Side-chain requirements of a nanobody designed against a ribonuclease HI family protein

The target was a ribonuclease HI family protein from a Chloroflexota bacterium: MTGKRLTIRSDGASLGNPGPAAIGVVVEDESGRAVAEIWRRIGEATGNRAEYLALIAGLEQAAKFGAESVNLKLDSQLIVRQLKGEYKSRELKPLYEQALRLLKRFTFFTIEHVSSRDNRIAHALAKRALRRRY

The starting binder was a nanobody (VHH): QVQLQESGGGLVQPGGSLRLSCAASGRTFTILQASWFRQAPGKEREFVATANSEVGLTFYADSVQGRFTVSRDNAKNTVYLQMNSLKPEDTAVYYCAILVRGPTGLASPYWGQGTQVTVSS

Predicted complex (target, then binder):
Amino acid sequence: MTGKRLTIRSDGASLGNPGPAAIGVVVEDESGRAVAEIWRRIGEATGNRAEYLALIAGLEQAAKFGAESVNLKLDSQLIVRQLKGEYKSRELKPLYEQALRLLKRFTFFTIEHVSSRDNRIAHALAKRALRRRY
Amino acid sequence: QVQLQESGGGLVQPGGSLRLSCAASGRTFTILQASWFRQAPGKEREFVATANSEVGLTFYADSVQGRFTVSRDNAKNTVYLQMNSLKPEDTAVYYCAILVRGPTGLASPYWGQGTQVTVSS
Repeated sequence: MTGKRLTIRSDGASLGNPGPAAIGVVVEDESGRAVAEIWRRIGEATGNRAEYLALIAGLEQAAKFGAESVNLKLDSQLIVRQLKGEYKSRELKPLYEQALRLLKRFTFFTIEHVSSRDNRIAHALAKRALRRRY
Repeated sequence: QVQLQESGGGLVQPGGSLRLSCAASGRTFTILQASWFRQAPGKEREFVATANSEVGLTFYADSVQGRFTVSRDNAKNTVYLQMNSLKPEDTAVYYCAILVRGPTGLASPYWGQGTQVTVSS
């Protein structure tokens, strides 16, 4: 009865508030091996919007892989608090609702805040996307 | 470790009700998520309902929305599926699936054996 379990590490970056922005995502299997990496520019966005768009891209990729379960590891305390119902924002509500709709597709999910140090790969992918001269 | 005991299945007429139970036992754990799935003969297993305490929300499949309710009794470590207005198409083996956090903080999934629900005259 146990299916594929994936971990999503995600980061959004912006050079302003709003400004040029990008996402970085790592999808890992149960052994911690990356099975997908996503990095791309997303146009103009605030940092918080970029963080949500990175998470959403990770969730879409995990669903595409047919994952039964996802573990979310995010270094944005704001997004973790919003997903846990501990904080609300009118500006981010559509993205929050989109993330919840995607989460419904999985048998299990967990949400964990991690330090920025523990999210280095996602950070590096987002920075890589921004380093490409615009 | 954690052991699951499912109960409450059986034969019921259309329009009737059943209450499934999924009792979790073992030492020192917290239930993070409880889900119900079902599988009819010759069909793929399908999602029925989930209660996720990480986000404080309950989700239902469209086919059962308004008829089924997930609840839990934390004192008994038991999750329930109340099934009302049952239809013949609800006939299936129903599975409880629970994600628990143990004393070390690790989250582990557990599946029940399944319980048969038959809706028929």

Residues were numbered sequentially along each chain, without an antibody scheme. The site centred on a target strand carrying Phe108, Phe109, Thr110 and Ile111, flanked by Thr107 in a loop, Arg5 in another strand, and the helical residues Leu83 and Lys104. Binder Gln33 in CDR1 and Asn52 and Glu54 in CDR2 hydrogen-bonded to the target backbone. CDR2 also covered target Phe109, CDR3 covered target Phe108, and framework residues Phe37 and Trp111 rested against target Thr107.

All structures and binding outcomes were predictions, with no experimental support. Each variant was made from the running best, initially the starting nanobody, and compared with it.

1. Leucine in place of Asn52 in CDR2 was predicted to impair binding. The asparagine had lain against target Phe109 and hydrogen-bonded to its backbone, whereas the variant could not be placed reliably. Leucine is similar in size but has no polar group, so the missing bond was a plausible cause.

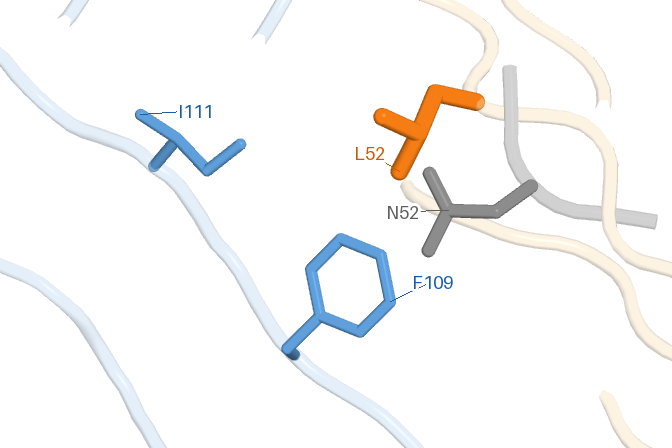
Leucine (orange) in place of binder Asn52 (gray), with target Phe109 and Ile111 (blue). These views use one predicted model apiece and draw its polar contacts as dashes; some don't hold up in repeat predictions, and the text doesn't count them.

2. With proline in place of Ser108 in CDR3, predicted binding was unchanged. The serine had made no consistent contact, and the proline only grazed target Arg5. Binder Glu54 and Leu106 gained contact with target Thr110 while binder Trp111 left target Thr107, changes that may have cancelled. The edit was not kept.

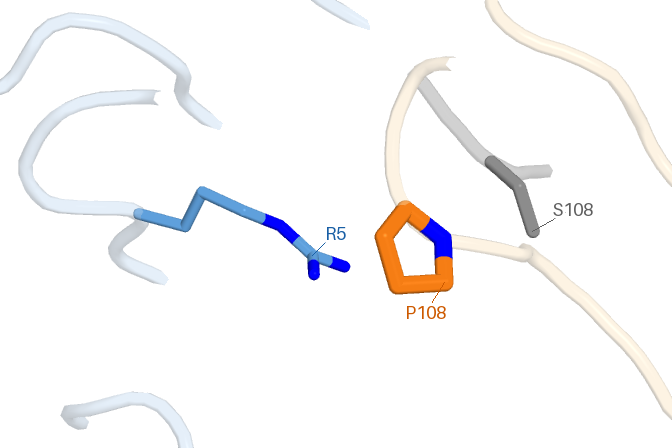
Proline in place of binder Ser108, with target Arg5.

3. A variant with valine in place of Leu32 in CDR1, and glutamine in place of Glu54 and methionine in place of Leu57 in CDR2, scored above the running best. Leu57 had only brushed target Tyr96 and Leu100, but the longer, flexible methionine settled against target Leu100 and Phe109. Gln54 kept the backbone bond to target Ile111 and added contact with target Thr110, which Val32 scarcely reached. Binder Trp111 also met target Phe108. Fuller packing probably helped, although no single edit could be credited, and all three were carried forward.

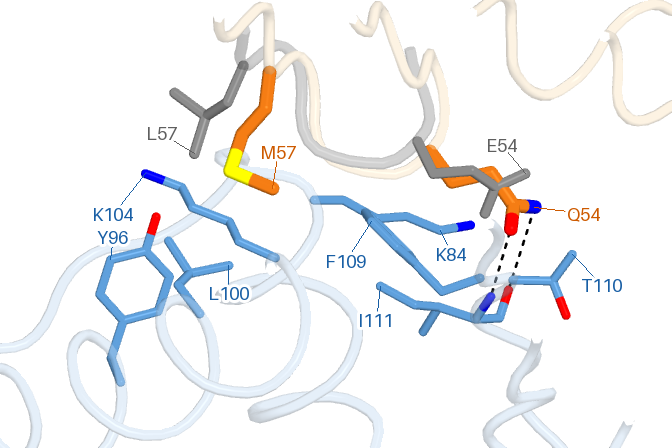
Glutamine in place of binder Glu54 and methionine in place of Leu57, with target residues including Leu100, Phe109, Thr110 and Ile111.

4. Phenylalanine in place of Asn52, methionine in place of Val55 and aspartate in place of Ala107 together sent computed binding sharply down. No dependable complex emerged. Previously, Asn52 had bonded to the target strand, Val55 in CDR2 had nestled among target Leu83, Phe109 and Ile111, and the backbone of Ala107 in CDR3 had bonded to target Arg5. A lost hydrogen bond and crowding in CDR2 were both possible, but the effects could not be separated.

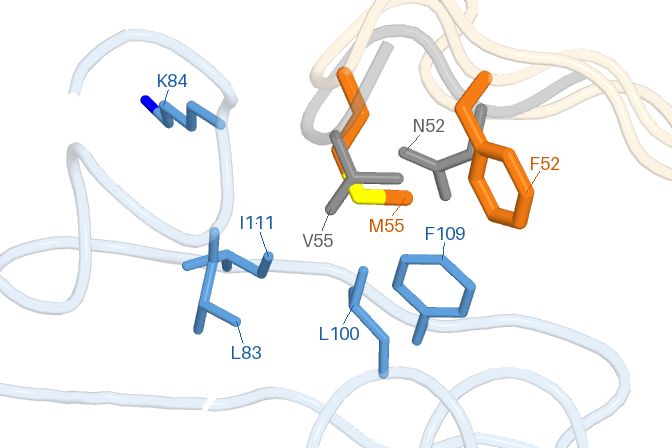
Methionine in place of binder Val55 and phenylalanine in place of Asn52, laid onto the earlier pose, with target Leu83, Lys84, Leu100, Phe109 and Ile111.

5. Glutamate in place of Asn52, aspartate in place of Ser108 and valine in place of Pro109 greatly reduced predicted binding. Pro109 in CDR3 had leaned on target Arg5 and Phe108, while Ser108 had been marginal, and the variant had no trustworthy binding mode. Burying a charge beside target Phe109, or reshaping CDR3 by removing its rigid proline, might have been responsible.

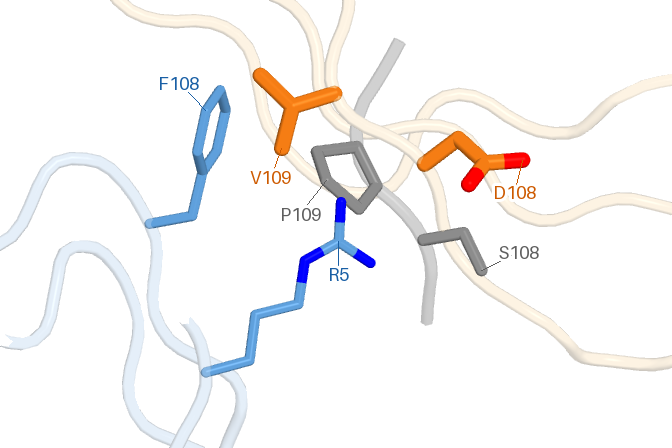
Valine in place of binder Pro109 and aspartate in place of Ser108, with target Arg5 and Phe108.

6. Proline in place of Leu106 in CDR3 scored level with the running best and was not retained. Neither side chain engaged the target consistently, which probably explained the tolerance. Binder Val55 lost contact with target Ile111 at no evident cost.

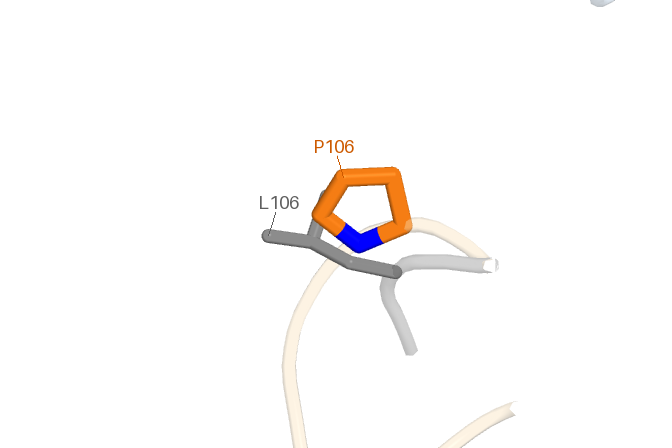
Proline in place of binder Leu106, with no target residue near enough to draw.

7. Tyrosine in place of Gln33 in CDR1 was predicted to impair binding severely. The glutamine had hydrogen-bonded to the backbone of target Thr107 and Phe109 while lying against Phe108, and without it the nanobody's position became uncertain. An amide can donate and accept hydrogen bonds through separate atoms, a geometry that the bulky phenol presumably could not reproduce.

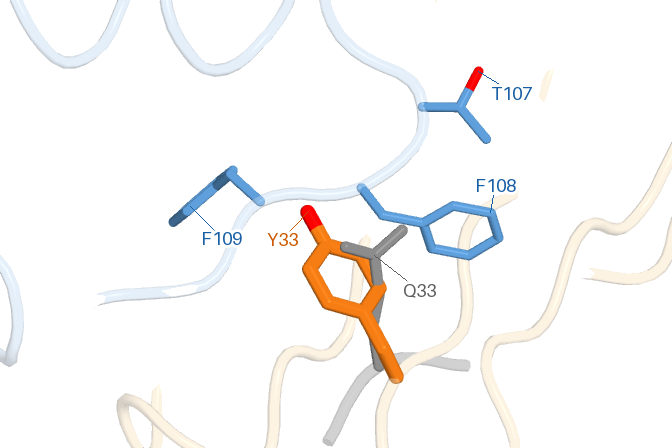
Tyrosine in place of binder Gln33, with target Thr107, Phe108 and Phe109.

8. With isoleucine in place of Ala97, at the base of CDR3, computed binding went down steeply. The alanine methyl had sat against target Phe108, and the variant gave no convincing complex. Both residues are nonpolar, so the likely problem was too little room for a larger, branched side chain.

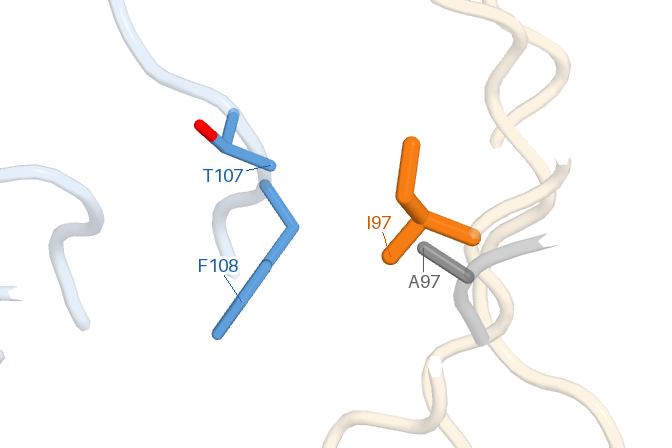
Isoleucine in place of binder Ala97, with target Thr107 and Phe108.

9. Aspartate in place of Ser35 in CDR1 scored far below the running best. The serine had only skimmed target Thr107, so lost contact could hardly explain why no reliable arrangement was found. One possibility was the cost of stripping water from a carboxylate within the interface.

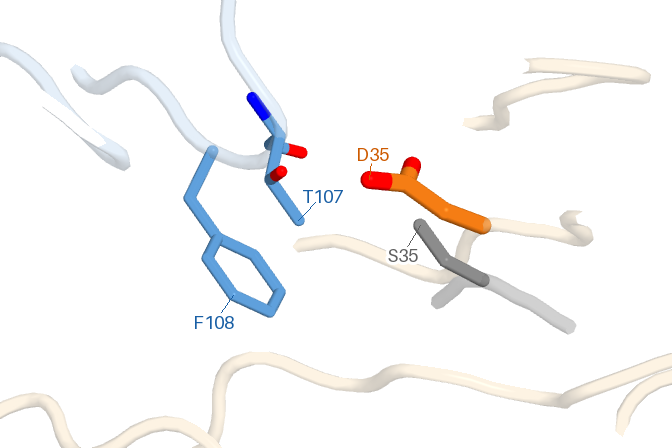
Aspartate in place of binder Ser35, with target Thr107 and Phe108.

10. Isoleucine in place of Val55 improved predicted binding and became part of the running best. Like the valine, it touched target Leu83 and Phe109, although contact with Ile111 disappeared. An extra carbon may have filled this hydrophobic patch better, but the contacts alone did not account for the gain.

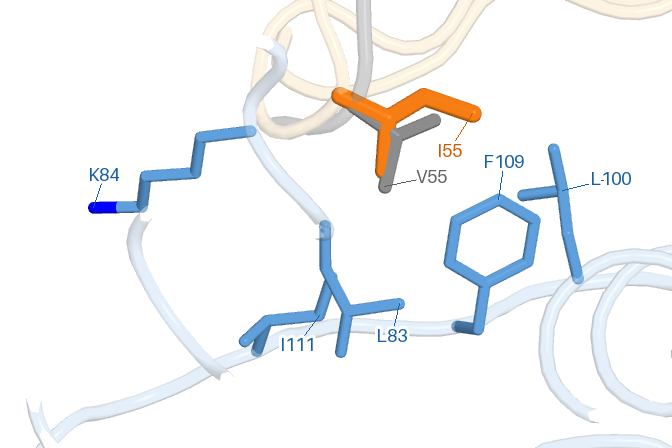
Isoleucine in place of binder Val55, with target Leu83, Lys84, Leu100, Phe109 and Ile111.

11. Glutamate in place of Phe59 in CDR2 reduced predicted binding substantially. The ring had spanned target Lys104 and Phe109, whereas glutamate formed a salt bridge with the lysine and gave up the phenylalanine. Binder Ile55 and Met57 shifted their contacts, and binder Trp111 parted from target Thr107 and Phe108. The new charge pair apparently could not repay the lost nonpolar packing.

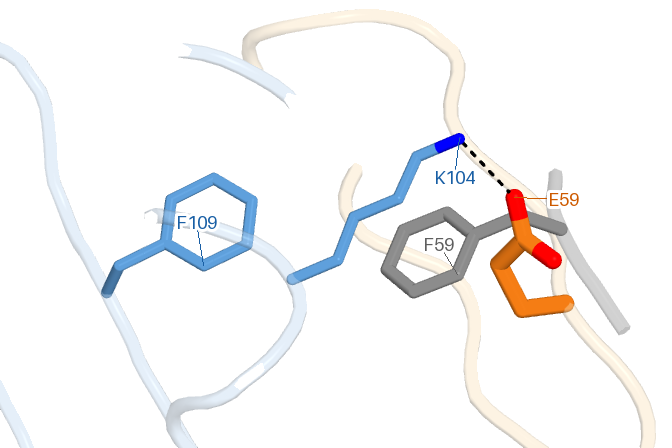
Glutamate in place of binder Phe59, with target Lys104 and Phe109.

12. Combining asparagine in place of Gln54, glutamine in place of Phe59 and tryptophan in place of Pro109 produced a large fall in computed binding. The complex could no longer be modelled with confidence. The edits shortened the side chain bonded to target Ile111, removed a ring from target Lys104 and Phe109, and added bulk beside target Phe108. Any of these could have contributed.

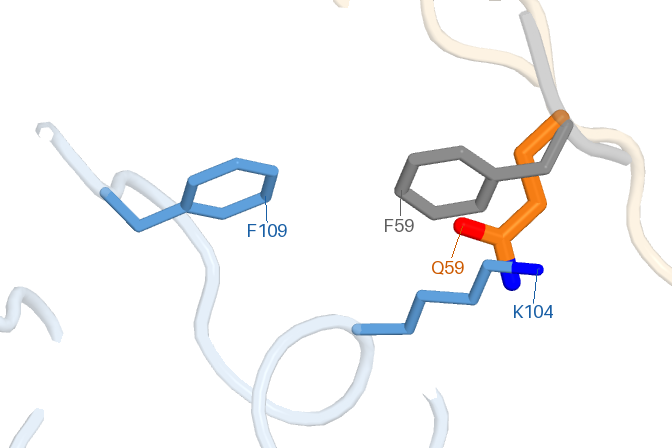
Glutamine in place of binder Phe59, laid onto the earlier pose, with target Lys104 and Phe109.

13. Glutamate in place of Gln54, with threonine in place of Gly102 and valine in place of Leu106 in CDR3, left predicted binding essentially unchanged. Glutamate preserved the backbone bond to target Ile111, and position 102 remained uninvolved. Val106 met target Thr110 and bonded through its backbone to target Arg5, without a net benefit to the variant. None of the edits was kept.

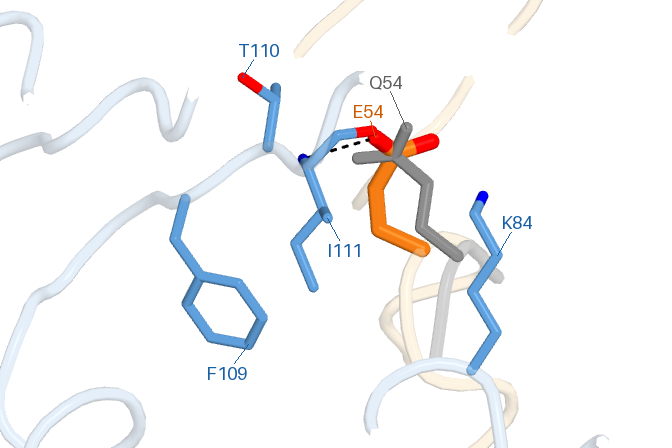
Glutamate in place of binder Gln54, with target Lys84, Phe109, Thr110 and Ile111.

14. Proline in place of Leu99 in CDR3 was predicted to impair binding heavily. The leucine had helped enclose target Phe108, and the variant found no well-defined position. Proline has less reach, restricts the backbone and lacks an amide hydrogen, so it may have disturbed both the contact and the loop's shape.

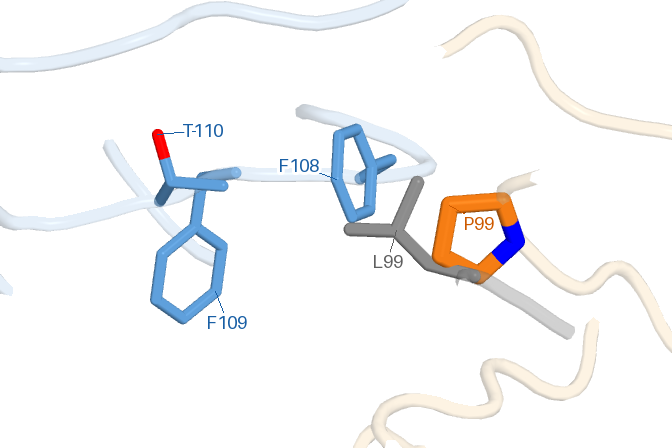
Proline in place of binder Leu99, with target Phe108, Phe109 and Thr110.

15. With lysine in place of Gln54, the variant scored far below the running best. The glutamine had touched target Thr110 and bonded to the Ile111 backbone, but lysine made no lasting contact and the nanobody shifted. Binder Asn52 lost target Phe109, and binder Gln33 lost its bond to target Thr107. New contacts from binder Ser35, Phe47 and Thr50 did not compensate. Since glutamine and glutamate had both served here, the position seemed to need a hydrogen-bond acceptor, which the lysine side chain lacks.

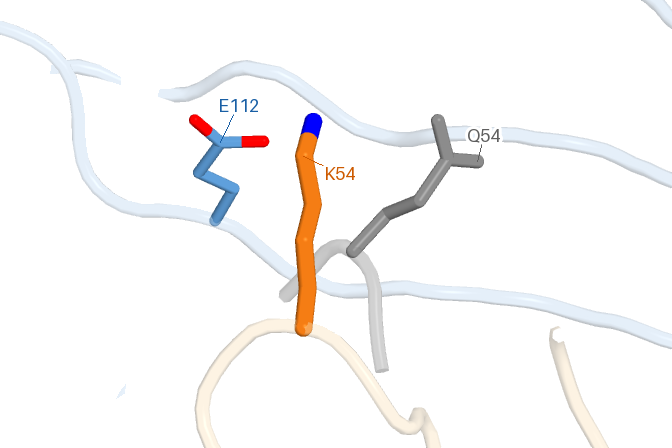
Lysine in place of binder Gln54, with the old binder laid onto the new pose and target Glu112 drawn.

16. Serine in place of Ala97 brought computed binding down. Both residues contacted target Phe108, so the contacts offered no explanation. A hydroxyl probably suited the aromatic surface less well than a methyl, which, together with the isoleucine result, suggested a small nonpolar space.

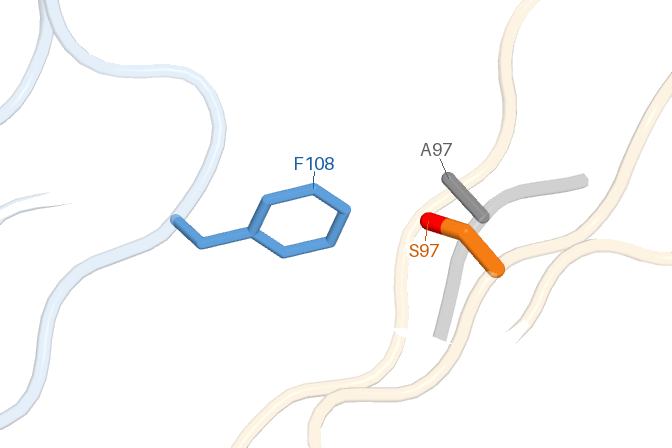
Serine in place of binder Ala97, with target Phe108.

17. Histidine in place of Asn52 was predicted to improve binding and was carried forward. It kept both the packing against target Phe109 and the bond to its backbone, while binder Pro109 regained target Arg5. The imidazole may have succeeded by offering a broader flat surface while retaining a polar nitrogen.

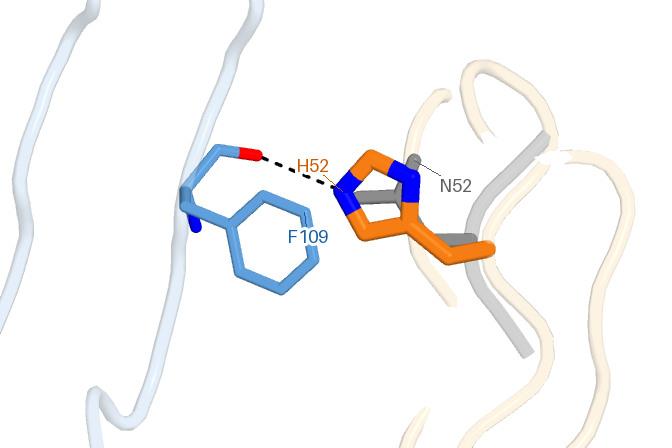
Histidine in place of binder Asn52, with target Phe109.

18. Tryptophan in place of His52, glutamate in place of Phe59 and proline in place of Ser108 reduced predicted binding and were discarded. Trp52 lay against target Lys104 and Phe109 but lacked the backbone bond. Glu59 formed a salt bridge with target Lys104, and Pro108 took over the contact with target Arg5 from binder Pro109. The missing bond and the glutamate, previously unfavorable alone, were both plausible causes.

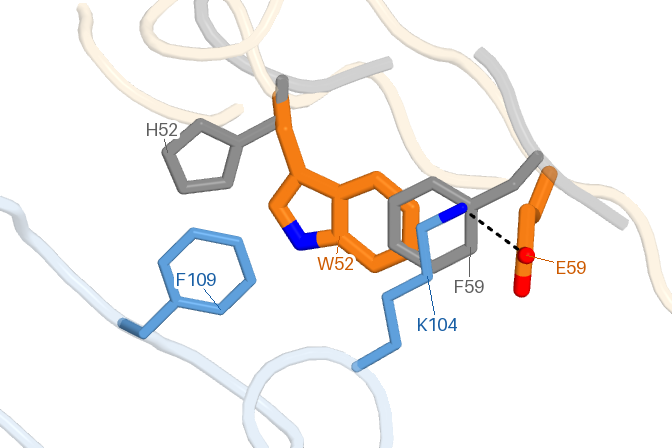
Tryptophan in place of binder His52 and glutamate in place of Phe59, with target Lys104 and Phe109.

The best design overall was variant 17: QVQLQESGGGLVQPGGSLRLSCAASGRTFTIVQASWFRQAPGKEREFVATAHSQIGMTFYADSVQGRFTVSRDNAKNTVYLQMNSLKPEDTAVYYCAILVRGPTGLASPYWGQGTQVTVSS

It carried Val32, His52, Gln54, Ile55 and Met57, and its predicted binding was far above that of the starting nanobody. Its confidently modelled interface also included a salt bridge between binder Arg101 and target Glu112.

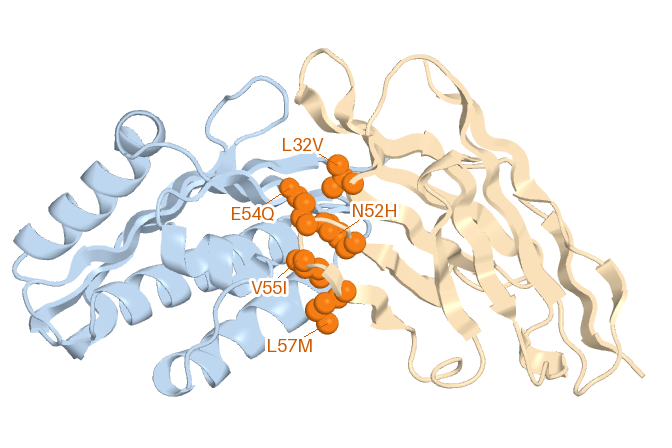
The final complex, with the target pale blue, the binder pale orange and side chains that differ from the start as orange spheres.

Overall, the predictions favored a binder that hydrogen-bonded to the target strand's backbone while covering its two phenylalanines. The bonds came from glutamine at binder position 33, a compact polar residue at 52, preferably histidine, and glutamine or glutamate at 54. Around target Phe108, the favored binder residues were a small nonpolar alanine at 97 and leucine at 99, supported by Pro109 and Trp111. Around target Phe109, Leu100 and Lys104, they were isoleucine at 55 and phenylalanine at 59, with methionine at 57 as part of a favorable combination. Binder positions 102, 106 and 108 tolerated some edits without benefit. The predictions argued against sacrificing bonds to the target backbone, adding bulk at 33 or 97, introducing proline at 99, and placing acidic residues at 35 or 59, even where a salt bridge could form.